# Tuning a minibinder against a RinA family phage regulator

The target was a phage transcriptional regulator of the RinA family, or possibly one domain of it, and the starting design was an 83-residue minibinder with four helices. Nothing here was measured in a lab: all structures and binding effects are computational predictions.

Target sequence: MNNYTRQKLQREIRKYYLAKEGLLAIDEKISELEDRKTSIKSLDTSSVPNYGGGSKHEDSLLDIISDLDMLYRNRKIISRSCGIVEKCLDAMPKIERNVILKLYGERCNIEVVKRHFNYEKSAIYGIANKGLEEFGLLLYGED

Starting design: MLSKEEKKAFSKELLKEFKAGLEELLALAKEIEKKGGSKKEKVMIENAFLSAGLPMDFFIDKDGADEIFDLSEKIFKELSAPN

Predicted structure:
């Protein structure tokens, strides 16, 4: 496996890690908007008629519903993409998967990775090279 | 360890899932374009498109790659259309 292909595989693992963080951010935003939606509906049912203000609560509620629809649909799409990578990672030996995630996904310093796995530097990079090769073979399915 | 046959079937399922994700993203982009979507909505779709392209570089030389490129081009056109 040449250096160009190795760098591409490392980048795909990093993109996966960042996409997983993005999913957490999406879930937080969904939770925030669902709470606001509930609060607006409660105010609407318990408030006196709104004079002269027009449809301010209706416009806010419509914006929230639109934003939630986009967030749910984006979450589904991003989750499917992450699922593709996760299926490859789950098909690998655990140590290979965990080392490439720590090195290339999280981008931990090599000294942190050595302590985490209790291996020497050369062993870590040996496992990482095997992991990148297996990851690439799983994505392509064959030679 | 997966056998050669199992790896081939596995890769076919990954390609199928990747294509389905791009098709869903294209449908979403078309809906937003028809409704005159906000800048916020277009940015959200663009971010989802970038994420959905995670393994694209590895499918580029496989059977079915032309369809993936066609889907990607259609999504880009929808996102770049003037309001």
């Amino acid at each position: 496996m040449n250096n160009y292909t190795r760098q591409k595989l490392q980048r795909e693992i990093r993109k996966y890690y960042l996409a997983k963080e993005g999913l957490l951010a999406i879930d937080e935003k969904i939770s925030e908007l669902e709470d606001r939606k509930t609060s607006i509906k409660s105010l609407d049912t318990s408030s006196v008629p709104n004079y002269g203000g027009g449809s301010k609560h209706e416009d806010s509620l419509l914006d929230i519903i639109s934003d939630l629809d986009m967030l749910y649909r984006n979450r589904k799409i991003i989750s499917r993409s992450c699922g593709i990578v996760e299926k490859c990672l789950d098909a690998m030996p655990k140590i290979e998967r965990n080392v490439i995630l720590k090195l290339y996904g999280e981008r931990c310093n090599i000294e942190v990775v050595k302590r985490h796995f209790n291996y020497e530097k050369s062993a870590i990079y040996g496992i990482a090279n095997k992991g990148l090769e297996e990851f690439g073979l799983l994505l392509y399915g064959e030679d | 360890m997966l056998s050669k046959e199992e790896k081939k079937a596995f890769s076919k399922e990954l390609l199928k899932e990747f294509k389905a994700g791009l098709e869903e993203l294209l449908a979403l982009a078309k809906e937003i374009e028809k409704k005159g979507g906000s800048k916020k909505e277009k940015v959200m779709i663009e971010n989802a498109f970038l994420s959905a392209g995670l393994p694209m570089d590895f499918f580029i030389d496989k059977d079915g790659a032309d369809e993936i490129f066609d889907l990607s081009e259609k999504i880009f056109k929808e996102l770049s259309a003037p309001n």

The binder's first helix lay along the target, with Phe10, Leu14, Phe18, Leu25 and Leu28 covering a hydrophobic strip that included target Leu138, Leu139, Ile84, Ile77 and Met70. Alongside it, binder Glu17, Glu24 and Glu31 formed salt bridges with the target's lysines and arginines. The second helix rested against target Met70, Asn74 and Ile78. Further on, binder Leu54 met target Lys15 and Ser81, while Phe58, in the binder's third helix, sat among target Lys8, Leu9, Glu12, Leu139 and Tyr140.

Each mutant was made from the best binder so far, called the parent.

1. The first mutant combined Phe18 to Tyr with Asp57 to Pro, and it scored below the parent. Binder Phe18 had touched target Ile84, while binder Asp57 lay against target Lys8, near the like charge of target Glu12. The mutant could not be placed reliably on the target. A hydroxyl in a greasy contact or a proline in the third helix could each have been responsible.

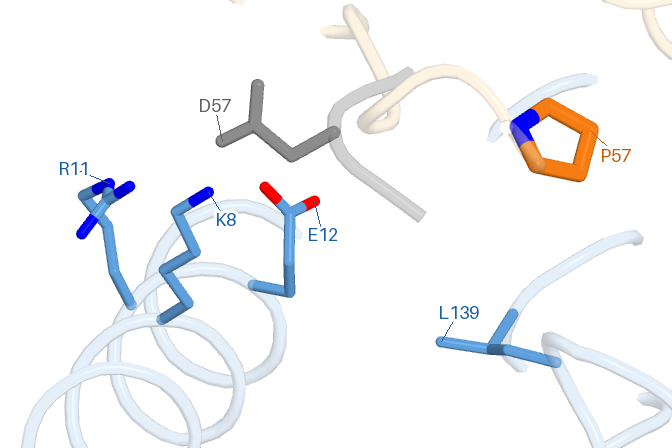
Asp57 to Pro, overlaid on the parent's pose, with the old side chain in gray, the new one in orange and target Lys8, Arg11, Glu12 and Leu139 in blue. In every panel, a dashed line is a polar contact in that particular model; a bond that most other predictions lack is treated as absent in the text.

2. Leu28 to Phe scored above the parent and was carried forward. The leucine, in the first helix, had contacted target Met70 and Arg73. The ring kept both and also reached target Ile77, suggesting that a broader side chain covered more of this nonpolar surface. Elsewhere, binder Ile32 lost target Met70, while contacts appeared with target Ala91, Tyr140 and Glu142.

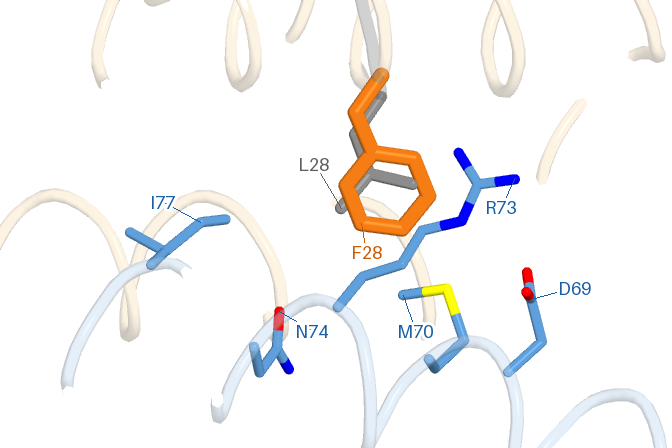
Leu28 to Phe, with target Met70, Arg73, Asn74 and Ile77.

3. Pairing Ala48 to Leu with Asp61 to Tyr gave a mutant that scored below the parent. In the second helix, the leucine met target Asn74 and Ile78, just as the alanine had. Binder position 61, in the third helix, had no consistent partner before or after. The added bulk found nothing new to touch, but the contacts did not explain the drop.

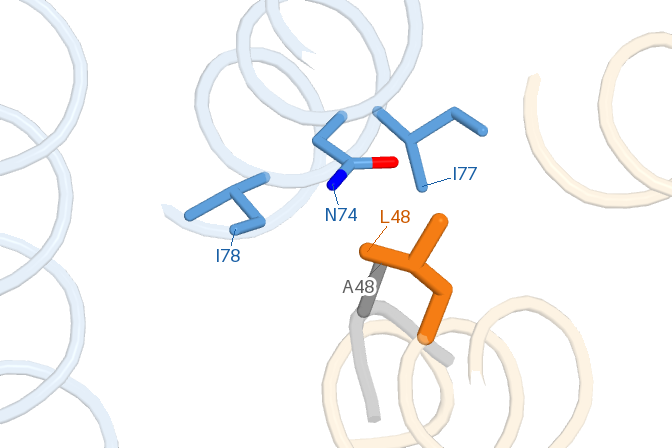
Ala48 to Leu beside target Asn74, Ile77 and Ile78.

4. Pro55 to Phe scored far below the parent. The proline sat in the loop between the binder's second and third helices, against target Tyr140, and with phenylalanine there no dependable binding arrangement emerged. Proline restricts the backbone, so replacing it may have cost the loop a shape it needed.

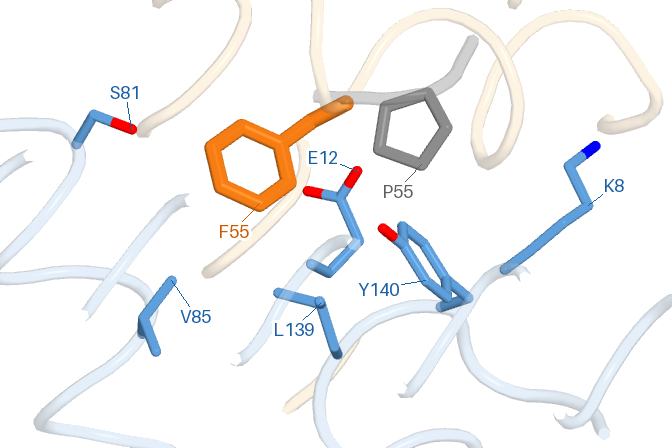
Pro55 to Phe, overlaid on the parent's pose, with target Lys8, Glu12, Leu139 and Tyr140 among the residues shown.

5. Met44 to Phe, together with Pro55 to Ala, scored far below the parent. The methionine had leaned from the second helix onto target Met70, and the proline had touched target Tyr140. The mutant's position on the target was uncertain. A rigid ring might have fitted poorly where a flexible chain had been, or the loop might have loosened.

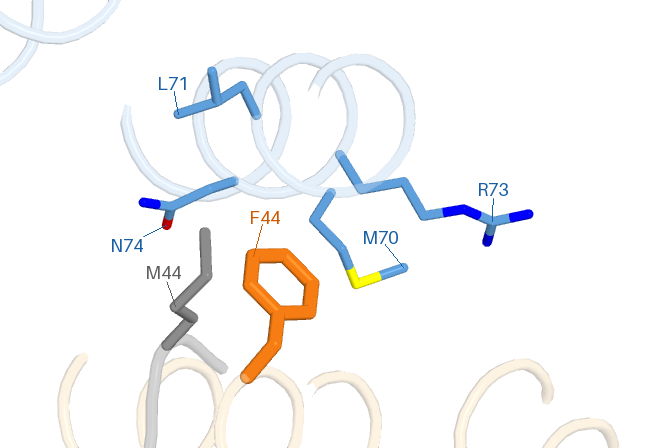
Met44 to Phe near target Met70, Leu71, Arg73 and Asn74.

6. On its own, Pro55 to Ala scored far below the parent, again without a convincing placement. This mutation was therefore enough to account for the previous result, leaving the effect of phenylalanine at binder position 44 unknown. Because both a small and a large replacement fared badly, proline's hold on the backbone was a likelier explanation than size alone.

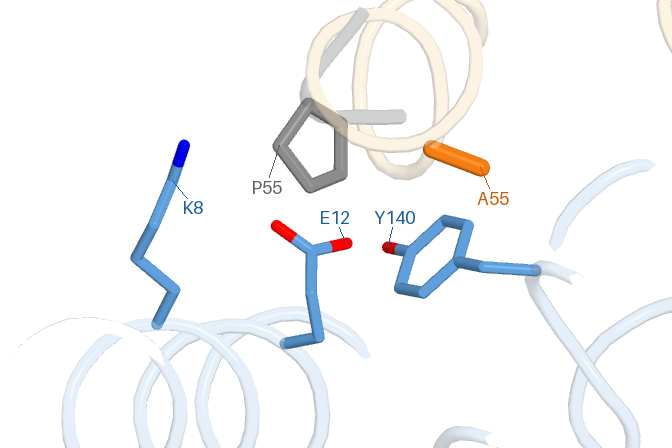
Pro55 to Ala, overlaid on the parent's pose, with target Lys8, Glu12 and Tyr140.

7. With Ala48 to Tyr, the design scored far below the parent. The alanine's methyl group had nestled against target Asn74 and Ile78, whereas the tyrosine mutant had no well-defined fit. The second helix probably ran too close to the target here to admit a ring, a reading consistent with the earlier mutant that carried leucine.

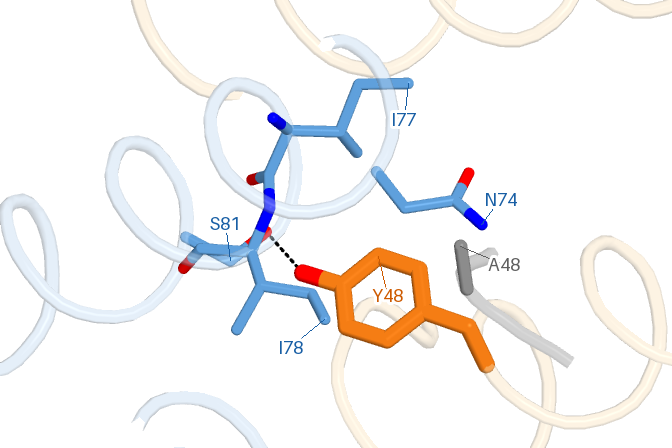
Ala48 to Tyr among target Asn74, Ile77, Ile78 and Ser81.

8. Glu41 to Gln scored above the parent and was kept. Both side chains rested on target Met70 from the second helix, so the local contacts offered no explanation. Glutamine has nearly the same shape without the charge, which may have suited a nonpolar neighbor. Farther away, binder Ile60 picked up target Tyr140, and contacts with target Leu9 and Glu142 were lost.

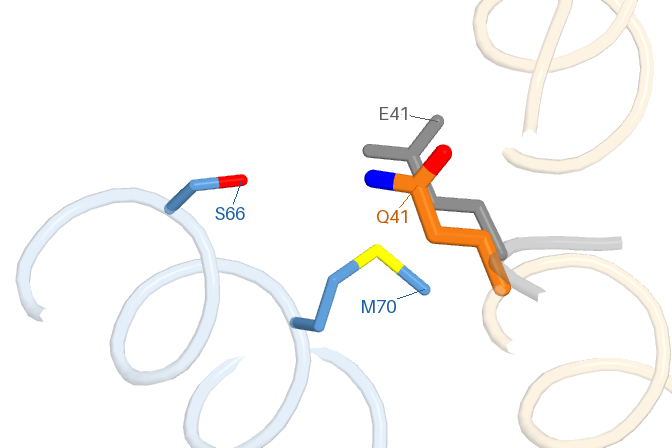
Glu41 to Gln next to target Ser66 and Met70.

9. A mutant carrying Gln41 to Asn and Leu54 to Glu scored far below the parent. The shorter amide still reached target Met70. In the loop, the leucine had only grazed target Glu12 and Lys15 in this parent, and the glutamate just brushed the lysine, forming no salt bridge. Binder Pro55 and Ile60 both lost target Tyr140. An acid near target Glu12 may have displaced the loop, although neither mutation was tested alone.

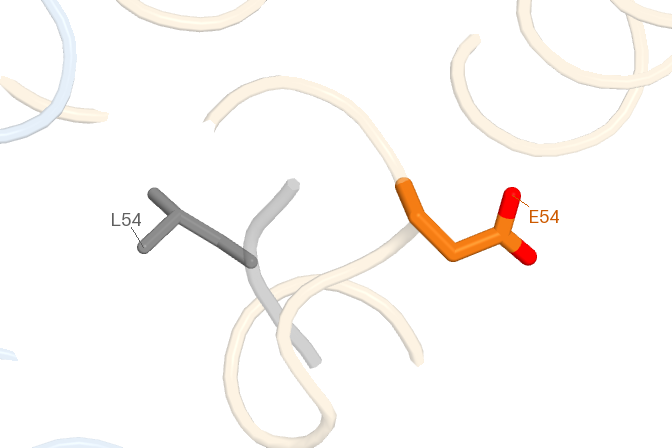
Leu54 to Glu, with the parent overlaid on the mutant's pose and no target residue near enough to draw.

10. Phe58 to Ile scored above the parent and became part of the design. The ring had most recently lain against target Thr5, Lys8 and Tyr140, whereas isoleucine contacted target Glu12, Leu139 and Tyr140. Binder Ser51 gained a backbone hydrogen bond to target Ser81, and binder Leu54 settled onto target Lys15 and Ser81, though a few other contacts were lost. The smaller, branched side chain may have let the neighboring loop sit more snugly.

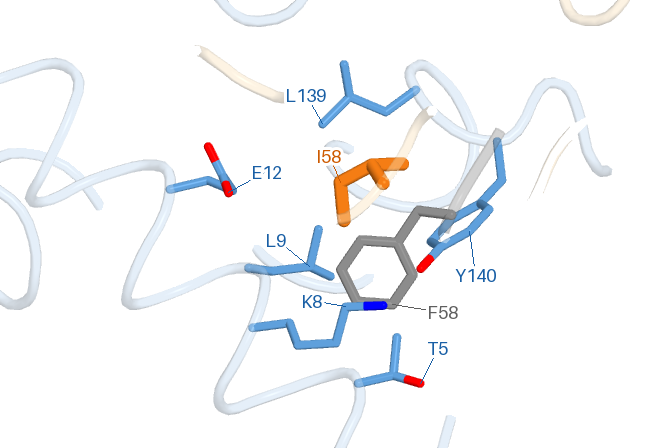
Phe58 to Ile, with target Thr5, Lys8, Leu9, Glu12, Leu139 and Tyr140.

11. Phe28 to Met plus Gln41 to Ala scored far below the parent. Both original residues had touched target Met70, and the ring had also covered target Arg73 and Ile77. No trustworthy complex was predicted for the mutant. Trimming two side chains around the same methionine plausibly undermined this end of the interface, but their shares could not be separated.

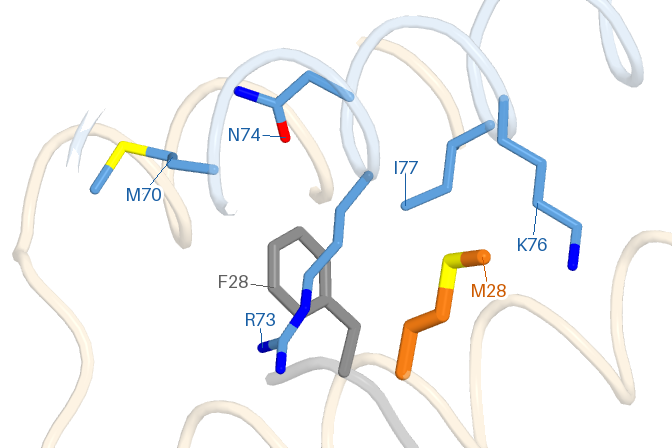
Phe28 to Met facing target Met70, Arg73, Asn74, Lys76 and Ile77.

12. Changing Phe59 to Val left the design scoring below the parent. From the third helix, the phenylalanine had reached target Ile84, while valine made only a glancing contact with target Tyr140. The salt bridge between binder Asp61 and target Lys8 also disappeared, as did the contact of binder Ile58 with target Glu12. Valine was probably too short to fill the same space.

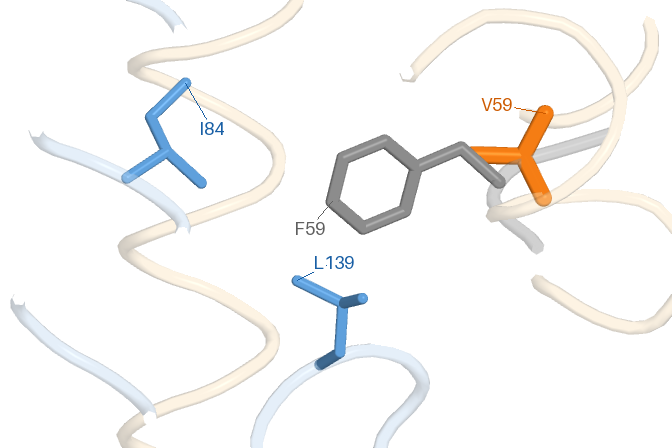
Phe59 to Val, with target Ile84 and Leu139.

13. The combination of Phe28 to Met and Phe59 to Trp scored below the parent. Methionine held on to target Met70 and Arg73 but missed Ile77, and tryptophan lay against target Tyr140 instead of Ile84. Binder Ser51 and Leu54 also lost their hold on target Ser81. Each mutation gave up a contact with an isoleucine, so either could have contributed.

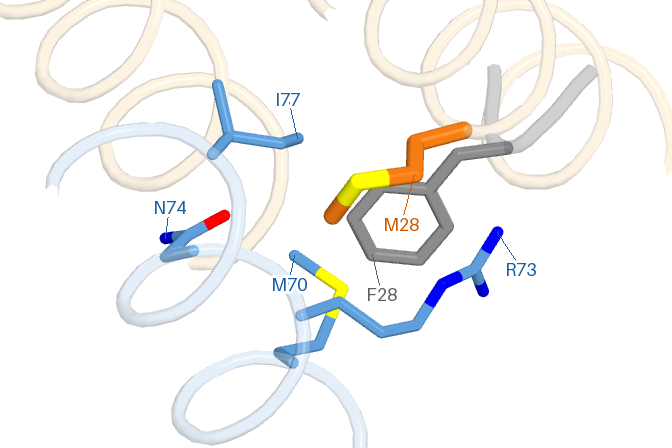
Phe28 to Met alongside target Met70, Arg73, Asn74 and Ile77.

14. Lys62 to Met and Pro82 to Met together scored above the parent, and both were retained. In the loop after the third helix, the lysine had hydrogen bonded to the backbone of target Leu139 and Tyr140. Methionine instead lay against that tyrosine, a pairing that generally suits its polarizable sulfur. Binder Pro55 gained target Leu139, and binder Ile58 gained target Leu9. Position 82, in the binder's fourth helix, made no lasting contact in either form, but an indirect contribution could not be excluded.

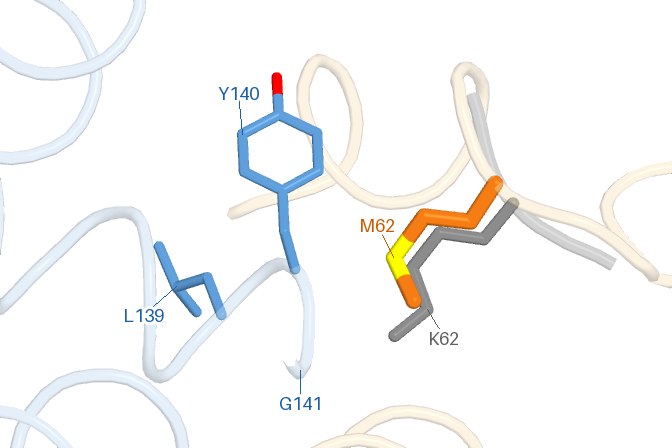
Lys62 to Met beside target Leu139, Tyr140 and Gly141.

15. Phe28 to Ala with Leu54 to Asp scored far below the parent. Alanine kept only target Arg73, giving up Met70 and Ile77. The leucine had contacted target Lys15, Tyr16 and Ser81, with a backbone hydrogen bond to the serine, while aspartate scarcely reached the lysine. Binder Pro55 also lost target Glu12 and Ile84. Stripping hydrophobic contact from two separate patches was the likely cause, in unknown proportions.

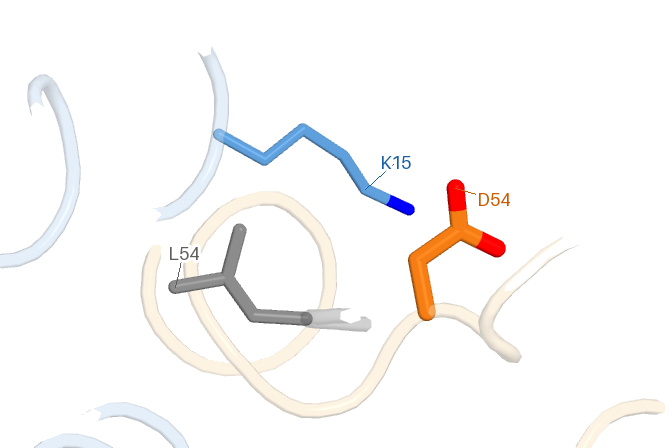
Leu54 to Asp near target Lys15, with the parent overlaid on the mutant's pose.

16. Ser51 to Lys scored about level with the parent and was not adopted. The lysine, in the second helix, preserved the contact with target Ile78 and the backbone hydrogen bond to target Ser81, and it added target Ala19. A bond made through the backbone can survive a change of side chain, which may explain the tolerance.

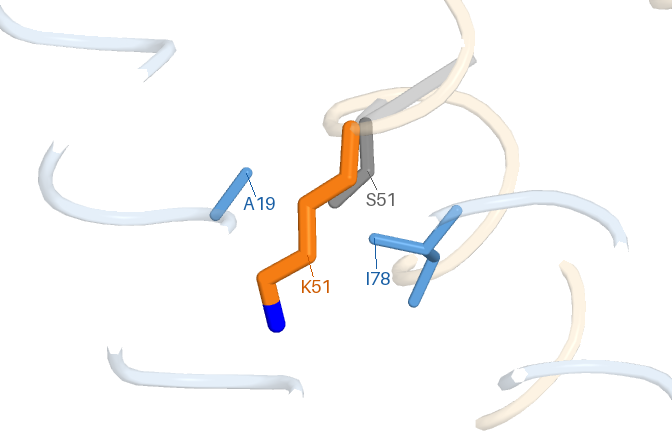
Ser51 to Lys, with target Ala19 and Ile78.

17. Ala20 to Glu scored much the same as the parent, which stayed in place. The alanine, in the first helix, had been at the edge of contact with target Arg80, and the glutamate formed a salt bridge with it. Such pairs often gain little at a protein surface, where water already satisfies both charges.

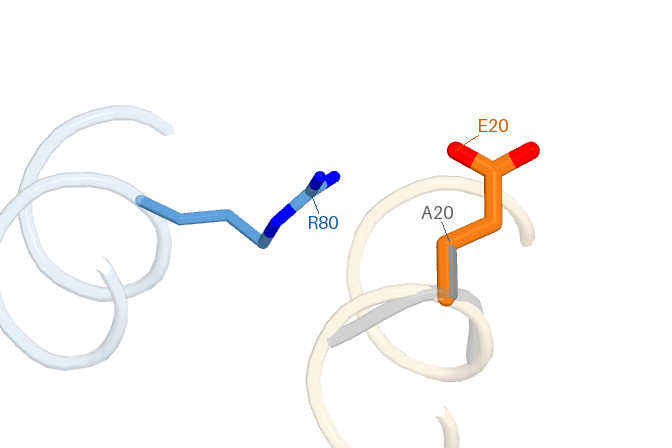
Ala20 to Glu opposite target Arg80.

The best design overall was mutant 14, which scored far above the start and had a confidently predicted interface. It carried Leu28 to Phe, Glu41 to Gln, Phe58 to Ile, Lys62 to Met and Pro82 to Met.

Final design: MLSKEEKKAFSKELLKEFKAGLEELLAFAKEIEKKGGSKKQKVMIENAFLSAGLPMDIFIDMDGADEIFDLSEKIFKELSAMN

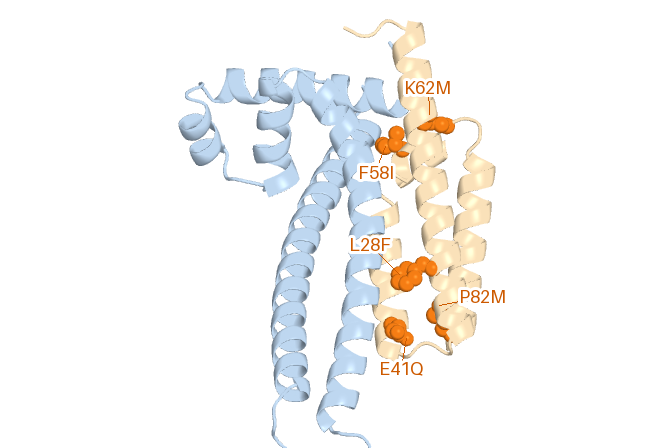
The final complex, with the target in pale blue, the binder in pale orange and the side chains that differ from the start as orange spheres.

Against this target, the predictions favored a long hydrophobic face edged with complementary charges. Binder Phe10, Leu14, Phe18 and Leu25 remained along the strip running from target Leu138 through Ile84 to Ile77, with glutamates pairing with the target's basic residues. At binder position 28, the preference was for an aromatic ring spanning target Met70, Arg73 and Ile77. At binder position 41, neutral glutamine did better than glutamate beside that same methionine.

Around the binder's central loop and third helix, the predictions favored proline at 55, isoleucine over phenylalanine at 58, and a phenylalanine at 59 that reached target Ile84. Leucine at binder position 54 and methionine at 62 also appeared to suit their sites, although that evidence came only from paired mutations.

The binder changes they disfavored were replacing Pro55, putting a large ring at position 48, shrinking Phe59 and, less certainly, placing an acid at 54 or trimming Phe28. Extra charged side chains at binder positions 20 and 51 were tolerated, but their new contacts brought no predicted gain in binding.